The target surface covered by this binder was largely hydrophobic: strands bearing leucines and aromatic rings, with a helix on one side and, on the other, a loop presenting an isoleucine and a tryptophan. It belonged to a STAS/SEC14 domain-containing protein from Hymenobacter, and the binder was a helical miniprotein of 84 residues. All structures and outcomes here were computed, with each verdict resting on a predicted interface and none on an experiment.

Target sequence: MYDSHYLQVAIDVQNSWLYACWLGEIAQADLYKGVEVIVRIAQENGLSKLLNDNRYLTALRVTPADWYRSNGLKQLYTNGLHYVAWIYAPDMHARAMADGAMTKNIWPLTLTFEEYDVAVDWLRSMP

Starting binder sequence: SDRREEIKEEIKEIVKKLKKDPDNKELIEKLVEKLEELKDESGDDEEFVKFLKSMREAMKNFLKNGDPNKFKKKLLRKLLLTLQ

Computed backbone of the complex, before any changes:
Amino acid sequence: MYDSHYLQVAIDVQNSWLYACWLGEIAQADLYKGVEVIVRIAQENGLSKLLNDNRYLTALRVTPADWYRSNGLKQLYTNGLHYVAWIYAPDMHARAMADGAMTKNIWPLTLTFEEYDVAVDWLRSMP
Amino acid sequence: SDRREEIKEEIKEIVKKLKKDPDNKELIEKLVEKLEELKDESGDDEEFVKFLKSMREAMKNFLKNGDPNKFKKKLLRKLLLTLQ
Repeated sequence: MYDSHYLQVAIDVQNSWLYACWLGEIAQADLYKGVEVIVRIAQENGLSKLLNDNRYLTALRVTPADWYRSNGLKQLYTNGLHYVAWIYAPDMHARAMADGAMTKNIWPLTLTFEEYDVAVDWLRSMP
Repeated sequence: SDRREEIKEEIKEIVKKLKKDPDNKELIEKLVEKLEELKDESGDDEEFVKFLKSMREAMKNFLKNGDPNKFKKKLLRKLLLTLQ
């Protein structure tokens, strides 16, 4: 369990996955710390699935260069996360960054969603 | 190799047809076959082989159970992006 002004992380015990909810404006340091937290909790609990909820993210203050250099999806995979359901932010820059992250990483297997319920249904169907 | 690229192009054509005719079982069956062929031609690329196996199993599941949760289009898009 993790709770800060920019990120909430909780274990979904019923579904055996990690839920991460990003909040407000996200700066580079928040991103690095948030990914570190997500990876740590997933490893400590043996979780291979992440529901990454960006519906309440209002601004992503990370340049494209820094975004691609960080390669957060690769960090997730090397630390055991194999499936990511990525719910889009309303912010157009954040949406573009999400789409860009998908192009260079085969794993974790990541799909993007507009709706929470559809994301949940997909993530539940993964091994 | 030229064979691997030929199979990739065949898969892309099947996916384009499936976008227009998403429940065509013959096209899904052909896609399952071509994913297996591409896997056999990609033997040393472990992450790619794992991905092809995952996609093949998803397509087999669509043949058995349909697509009640509407994931097939998203998975086909992911497949196209991965084969670029």

The binder began with its third and fourth helices against the target. In helix 3, E47, F48, K50 and F51 gathered around the target's I106 and W107. In helix 4, F71 met the target helix, K74, L75 and K78 lay across the strands, and T82 touched target I106. Each round mutated the reference, meaning the leading design at that point, and was compared with it.

Round 1 changed K to L at position 50 and F to M at position 51, and the design was predicted to bind far worse. Leucine still touched target W107 but could not keep lysine's hydrogen bond to target H82. Methionine retained target I106 and traded L109 for W107, while the binder shifted and its E47 lost hold of W107. Removing a rigid ring may have unsettled helix 3, though the mutations were not separated. Both were dropped.

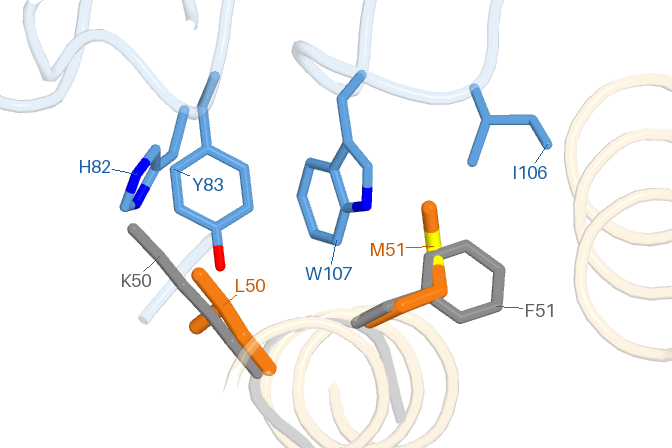
K to L at 50 and F to M at 51 near target H82, I106 and W107, with the old binder laid onto the new pose, old side chains gray, new ones orange and target residues blue. Only one of the repeated predictions is pictured each time, with dashes for its possible hydrogen bonds; the text follows the consensus of the predictions, so the two can differ.

Round 2, A to W at position 58 with L to Q at position 81, gave a better predicted binder. Neither original residue had held a consistent contact. The tryptophan reached from helix 3 to target Y83, L109 and M126, whereas the glutamine only grazed target M102. Covering more hydrophobic surface with a large ring was the likelier source of the gain. Both mutations entered the reference.

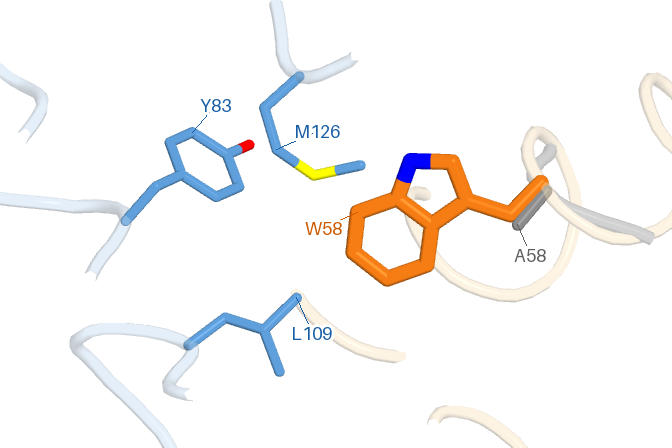
A to W at 58, with target Y83, L109 and M126.

In round 3, K to Y at position 50 and N to D at position 69 were predicted to impair binding severely. Lysine had contacted target H82 and W107, and the asparagine in helix 4 had made no lasting contact. The mutant could not be placed reliably on the target, so its contacts offered no explanation. The reference was unchanged.

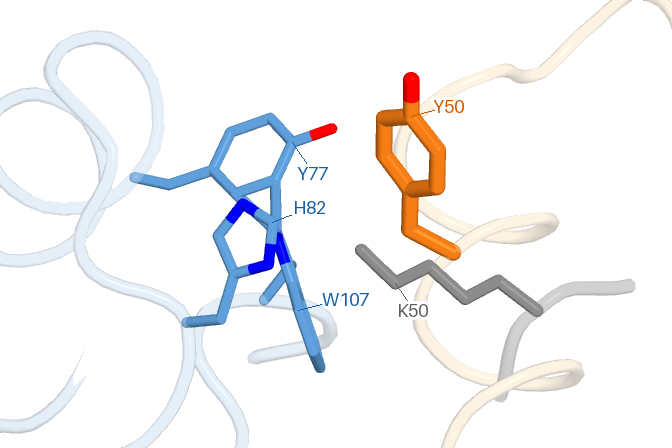
K to Y at 50, with target Y77, H82 and W107.

Round 4 paired S to Y at position 54 with K to M at position 74, and predicted binding hardly changed. Tyrosine kept serine's contact with target W107 and added a hydrogen bond to target Y83. Methionine gave up lysine's contact with target L111 and its bond to the T112 backbone, but kept F113 and reached V118. Gains and losses may have cancelled, and neither mutation was kept.

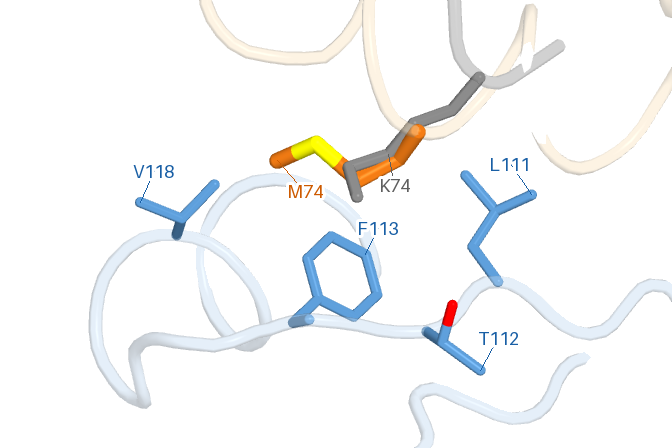
K to M at 74, with target L111, T112, F113 and V118.

Round 5 introduced S to V at position 54, L to M at position 75 and T to V at position 82, which together were predicted to strengthen binding. V54 added target P127 to its contact with W107. Where leucine had only brushed the strands, the longer, flexible M75 settled against target L111, W122 and M126. V82 stayed on target I106, now without a hydroxyl. A closer hydrophobic fit plausibly outweighed the binder's W58 slipping off target Y83 and L109. All three were carried forward.

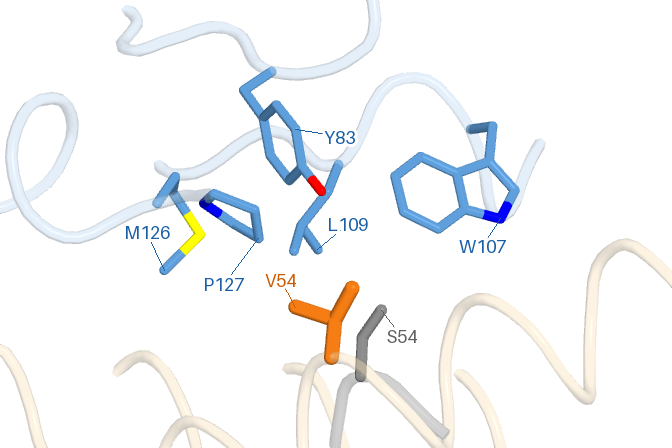
S to V at 54, with target Y83, W107, L109, M126 and P127.

Round 6 tried K to W at position 50, V to H at position 54 and V to W at position 82, producing a much poorer predicted binder. The tryptophans met the same target residues as their predecessors, although the hydrogen bond to H82 disappeared. Histidine left target W107 and P127 to bond with Y83. The binder's E47, F48 and F51 each lost a contact, suggesting that the combined bulk disturbed helix 3. The set was discarded.

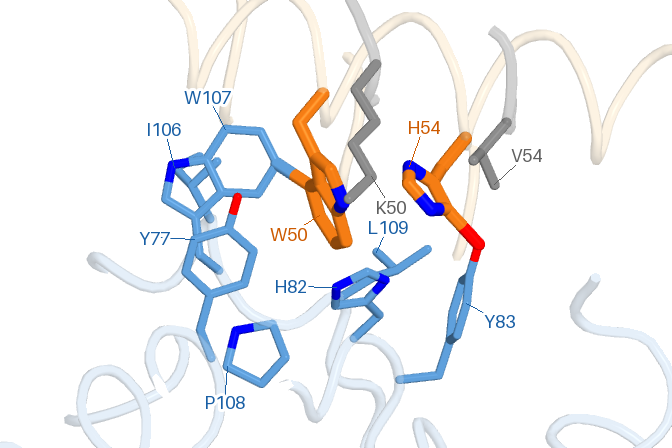
K to W at 50 and V to H at 54, with target H82, Y83, I106 and W107.

In round 7, R to Q at position 4 and K to G at position 50 were predicted to be tolerated. Position 4, in helix 1, was clear of the target either way. Glycine lost the bond to target H82 and scarcely reached W107, implying that the lysine side chain contributed little overall. The reference stayed.

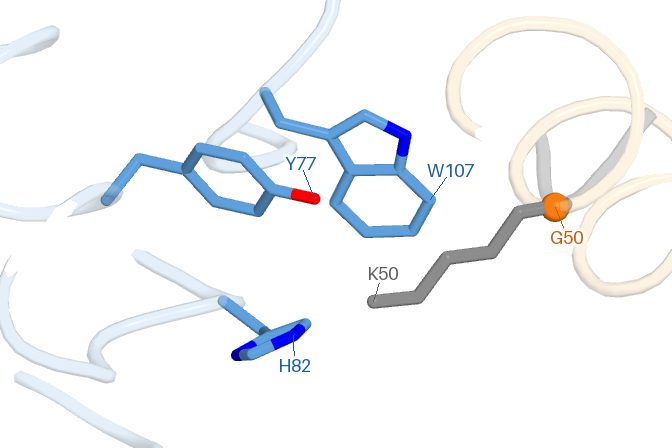
K to G at 50, with target Y77, H82 and W107.

Round 8 changed K to M at position 78 and V to L at position 82, and this was predicted to be highly damaging. Leucine still met target I106, and methionine preserved lysine's contacts with target L109 and L111. What vanished were the hydrogen bonds to the backbone of target M102 and T110. Lysine can lay its carbon chain on hydrophobic residues while its amine reaches backbone carbonyls, and losing that second role probably mattered, although the larger leucine could have contributed. Neither was adopted.

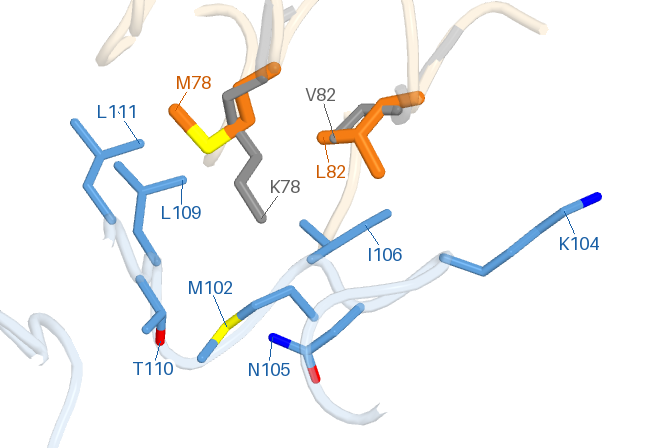
K to M at 78 and V to L at 82, with target M102, I106, L109, T110 and L111.

With V to I at position 54 and K to T at position 74, round 9 was predicted to weaken binding. Isoleucine matched valine's contacts with target W107 and P127. The short threonine kept target L111 but lost F113 and the T112 backbone bond. Since methionine had also lacked that bond in round 4 without a net penalty, reaching F113 may have been more important. The pair was set aside.

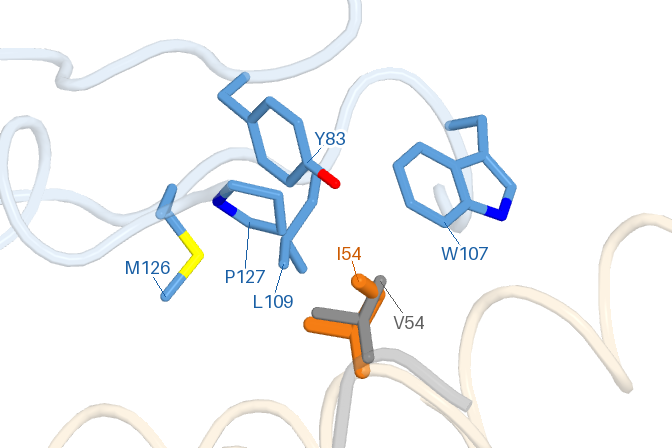
V to I at 54, with target Y83, W107, L109, M126 and P127.

Round 10 combined K to V at position 50 with W to Q at position 58, leaving predicted binding about level. Valine kept target W107 without the bond to H82. The tryptophan had by then been only skimming target S125 and M126, and glutamine hydrogen-bonded to the former while resting against the latter. Polar contacts could apparently substitute for the ring here, but the reference was retained.

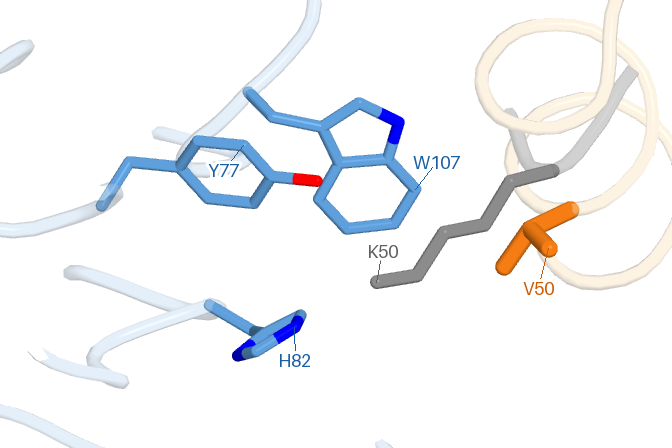
K to V at 50, with target Y77, H82 and W107.

In round 11, F to R at position 71 and K to S at position 78 made a design predicted to bind much worse. Arginine formed a salt bridge with target D121 but abandoned phenylalanine's contact with W122. Serine bonded to target W122, giving up all of lysine's hold on the strands and loop. The binder moved and helix 3 lost contacts too, so the new polar bonds seemed poor compensation. Both mutations were rejected.

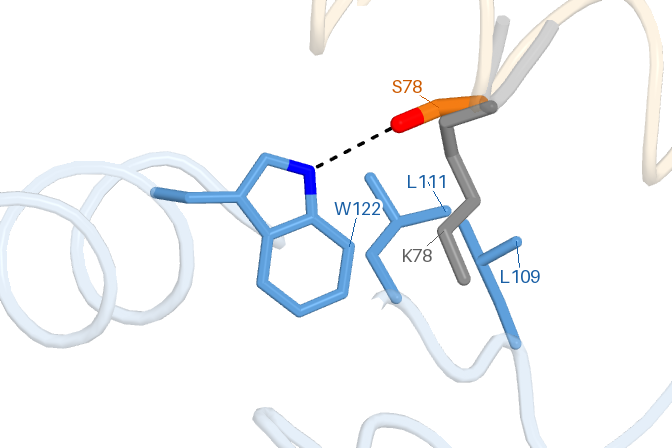
K to S at 78, with target L109, L111 and W122 and the old binder laid onto the new pose.

Round 12, K to W at position 50 with K to Y at position 78, yielded a poorer predicted binder. W50 spread over target Y77, H82, Y83 and W107. Y78 bonded to target N105 and the backbone of I106 and P108, but lost L111 and lysine's backbone partners. Meanwhile the binder's F48 and F51 both left target I106. The new contacts may have come at the expense of more useful ones, and the pair was dropped.

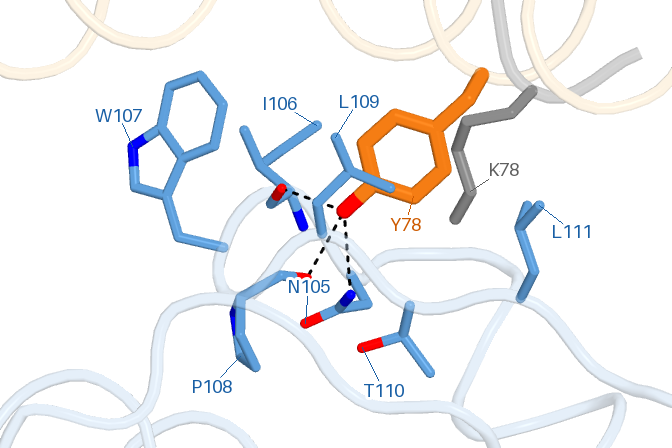
K to Y at 78, with target N105, I106, P108, L109 and L111.

Round 13 changed K to N at position 50 and K to R at position 70, with a neutral predicted effect. Asparagine touched target W107 without bonding to H82. Arginine, in helix 4, reproduced lysine's contact with target V118 and its salt bridge to D121, as suited a swap that preserved charge. Nothing was carried forward.

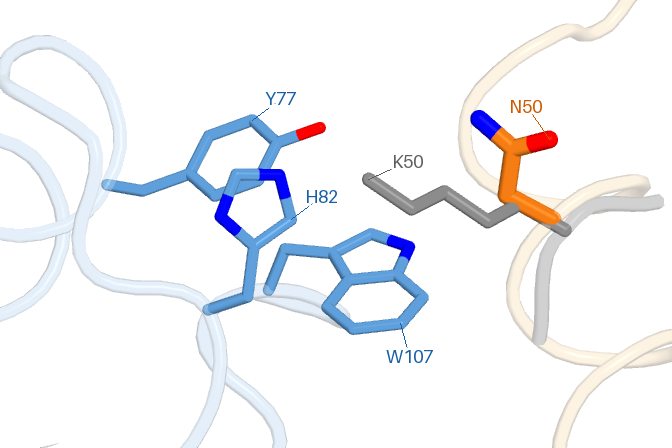
K to N at 50, with target Y77, H82 and W107.

In round 14, K to Y at position 50 and F to I at position 71 were predicted to improve binding. Tyrosine kept the hydrogen bond to target H82 and laid its ring against both H82 and W107. Isoleucine held target D121 and W122 and added V118, perhaps because a compact, branched side chain fitted that helix better. The same tyrosine had been in round 3, so it could not be blamed alone for that result. This design became the reference.

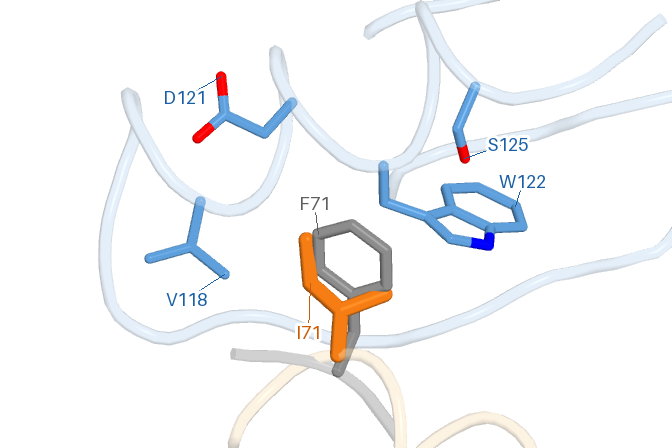
F to I at 71, with target V118, D121, W122 and S125.

Round 15 brought Y to G at position 50 and N to D at position 69, and the design was predicted to bind about as well. Glycine surrendered target H82 and most contact with W107, which pointed indirectly to I71 as the source of the preceding gain. D69 stayed off the target and showed no evident cost, leaving round 3 unexplained. The reference held.

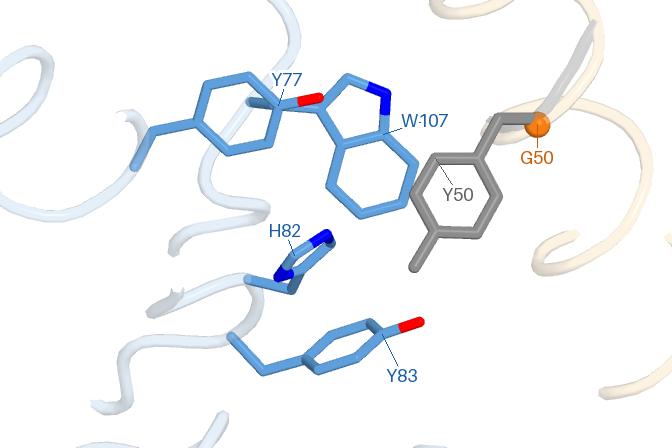
Y to G at 50, with target Y77, H82, Y83 and W107.

In round 16, I to V at position 14 and E to Q at position 36 made no appreciable difference to predicted binding. These conservative mutations lay in helices 1 and 2, away from the target before and after. They were not kept.

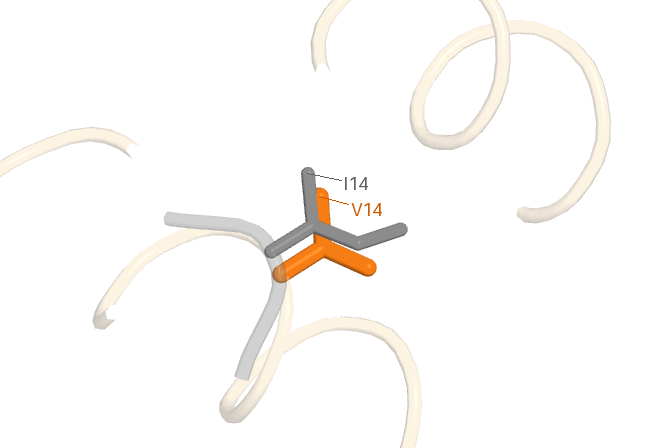
I to V at 14, with no target residue close enough to draw.

Round 17 tested Y to G at position 50 with D to V at position 67, a combination predicted to be tolerated. Position 67, in a binder loop, did not engage the target with either side chain. Glycine again let go of target H82 and only brushed W107, reinforcing the inference that the tyrosine was dispensable. The reference remained.

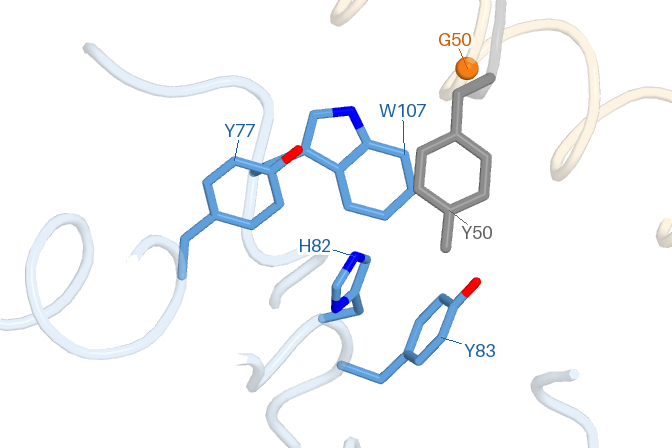
Y to G at 50, with target Y77, H82, Y83 and W107.

Round 18 changed F to L at position 48 and F to K at position 51, and was predicted to weaken binding drastically. F48 had rested against target I106, and F51 against I106, W107 and L109. No dependable arrangement emerged for the mutant. Shrinking one side chain and introducing a charge at the other plausibly broke up this hydrophobic cluster. Both were discarded.

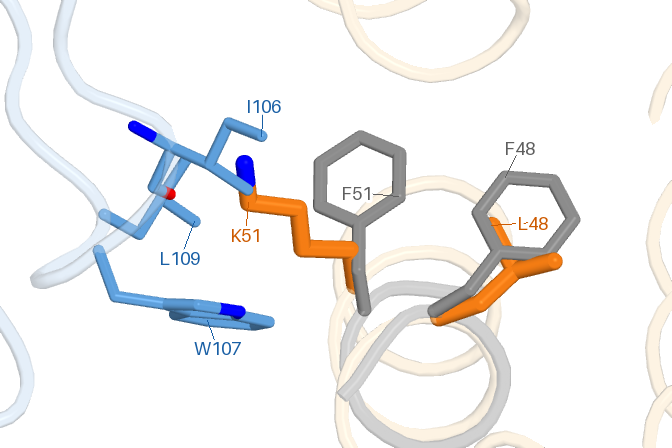
F to L at 48 and F to K at 51, with target I106, W107 and L109.

The best design overall was that of round 14, a far better predicted binder than the start, with a confidently modelled interface. Its new residues were Y50, V54, W58, I71, M75, Q81 and V82.

Final binder sequence: SDRREEIKEEIKEIVKKLKKDPDNKELIEKLVEKLEELKDESGDDEEFVYFLKVMREWMKNFLKNGDPNKIKKKMLRKLLQVLQ

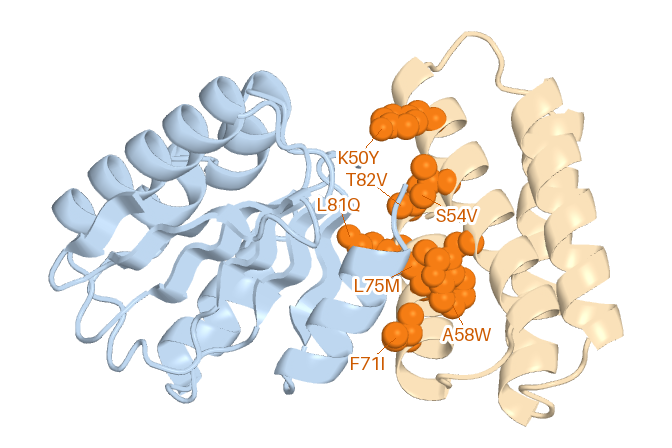
The whole final complex, with the target pale blue, the binder pale orange and side chains that differ from the start as orange spheres.

For this target, the predictions favored hydrophobic coverage secured by backbone hydrogen bonds, with the caution that mutations always came in groups. On helix 3, they favored phenylalanines at 48 and 51 around target I106, with E47 bonded through its backbone to W107. Valine suited 54, and either tryptophan or glutamine served at 58. Position 50 accepted side chains from glycine to tyrosine, though both designs with tryptophan there were predicted to bind worse.

On helix 4, the predictions favored isoleucine at 71 and methionine at 75 against target W122, a side chain at 74 long enough to reach target F113, and valine at 82 beside target I106. Lysine was preferred at 78, where it joined hydrophobic contact to backbone bonding, and every design replacing it had weaker predicted binding. The changes to avoid were those seen in the poorer predicted binders: removing F51 or K78, shortening 74, enlarging 82, and trading hydrophobic contact at 71 for a charge.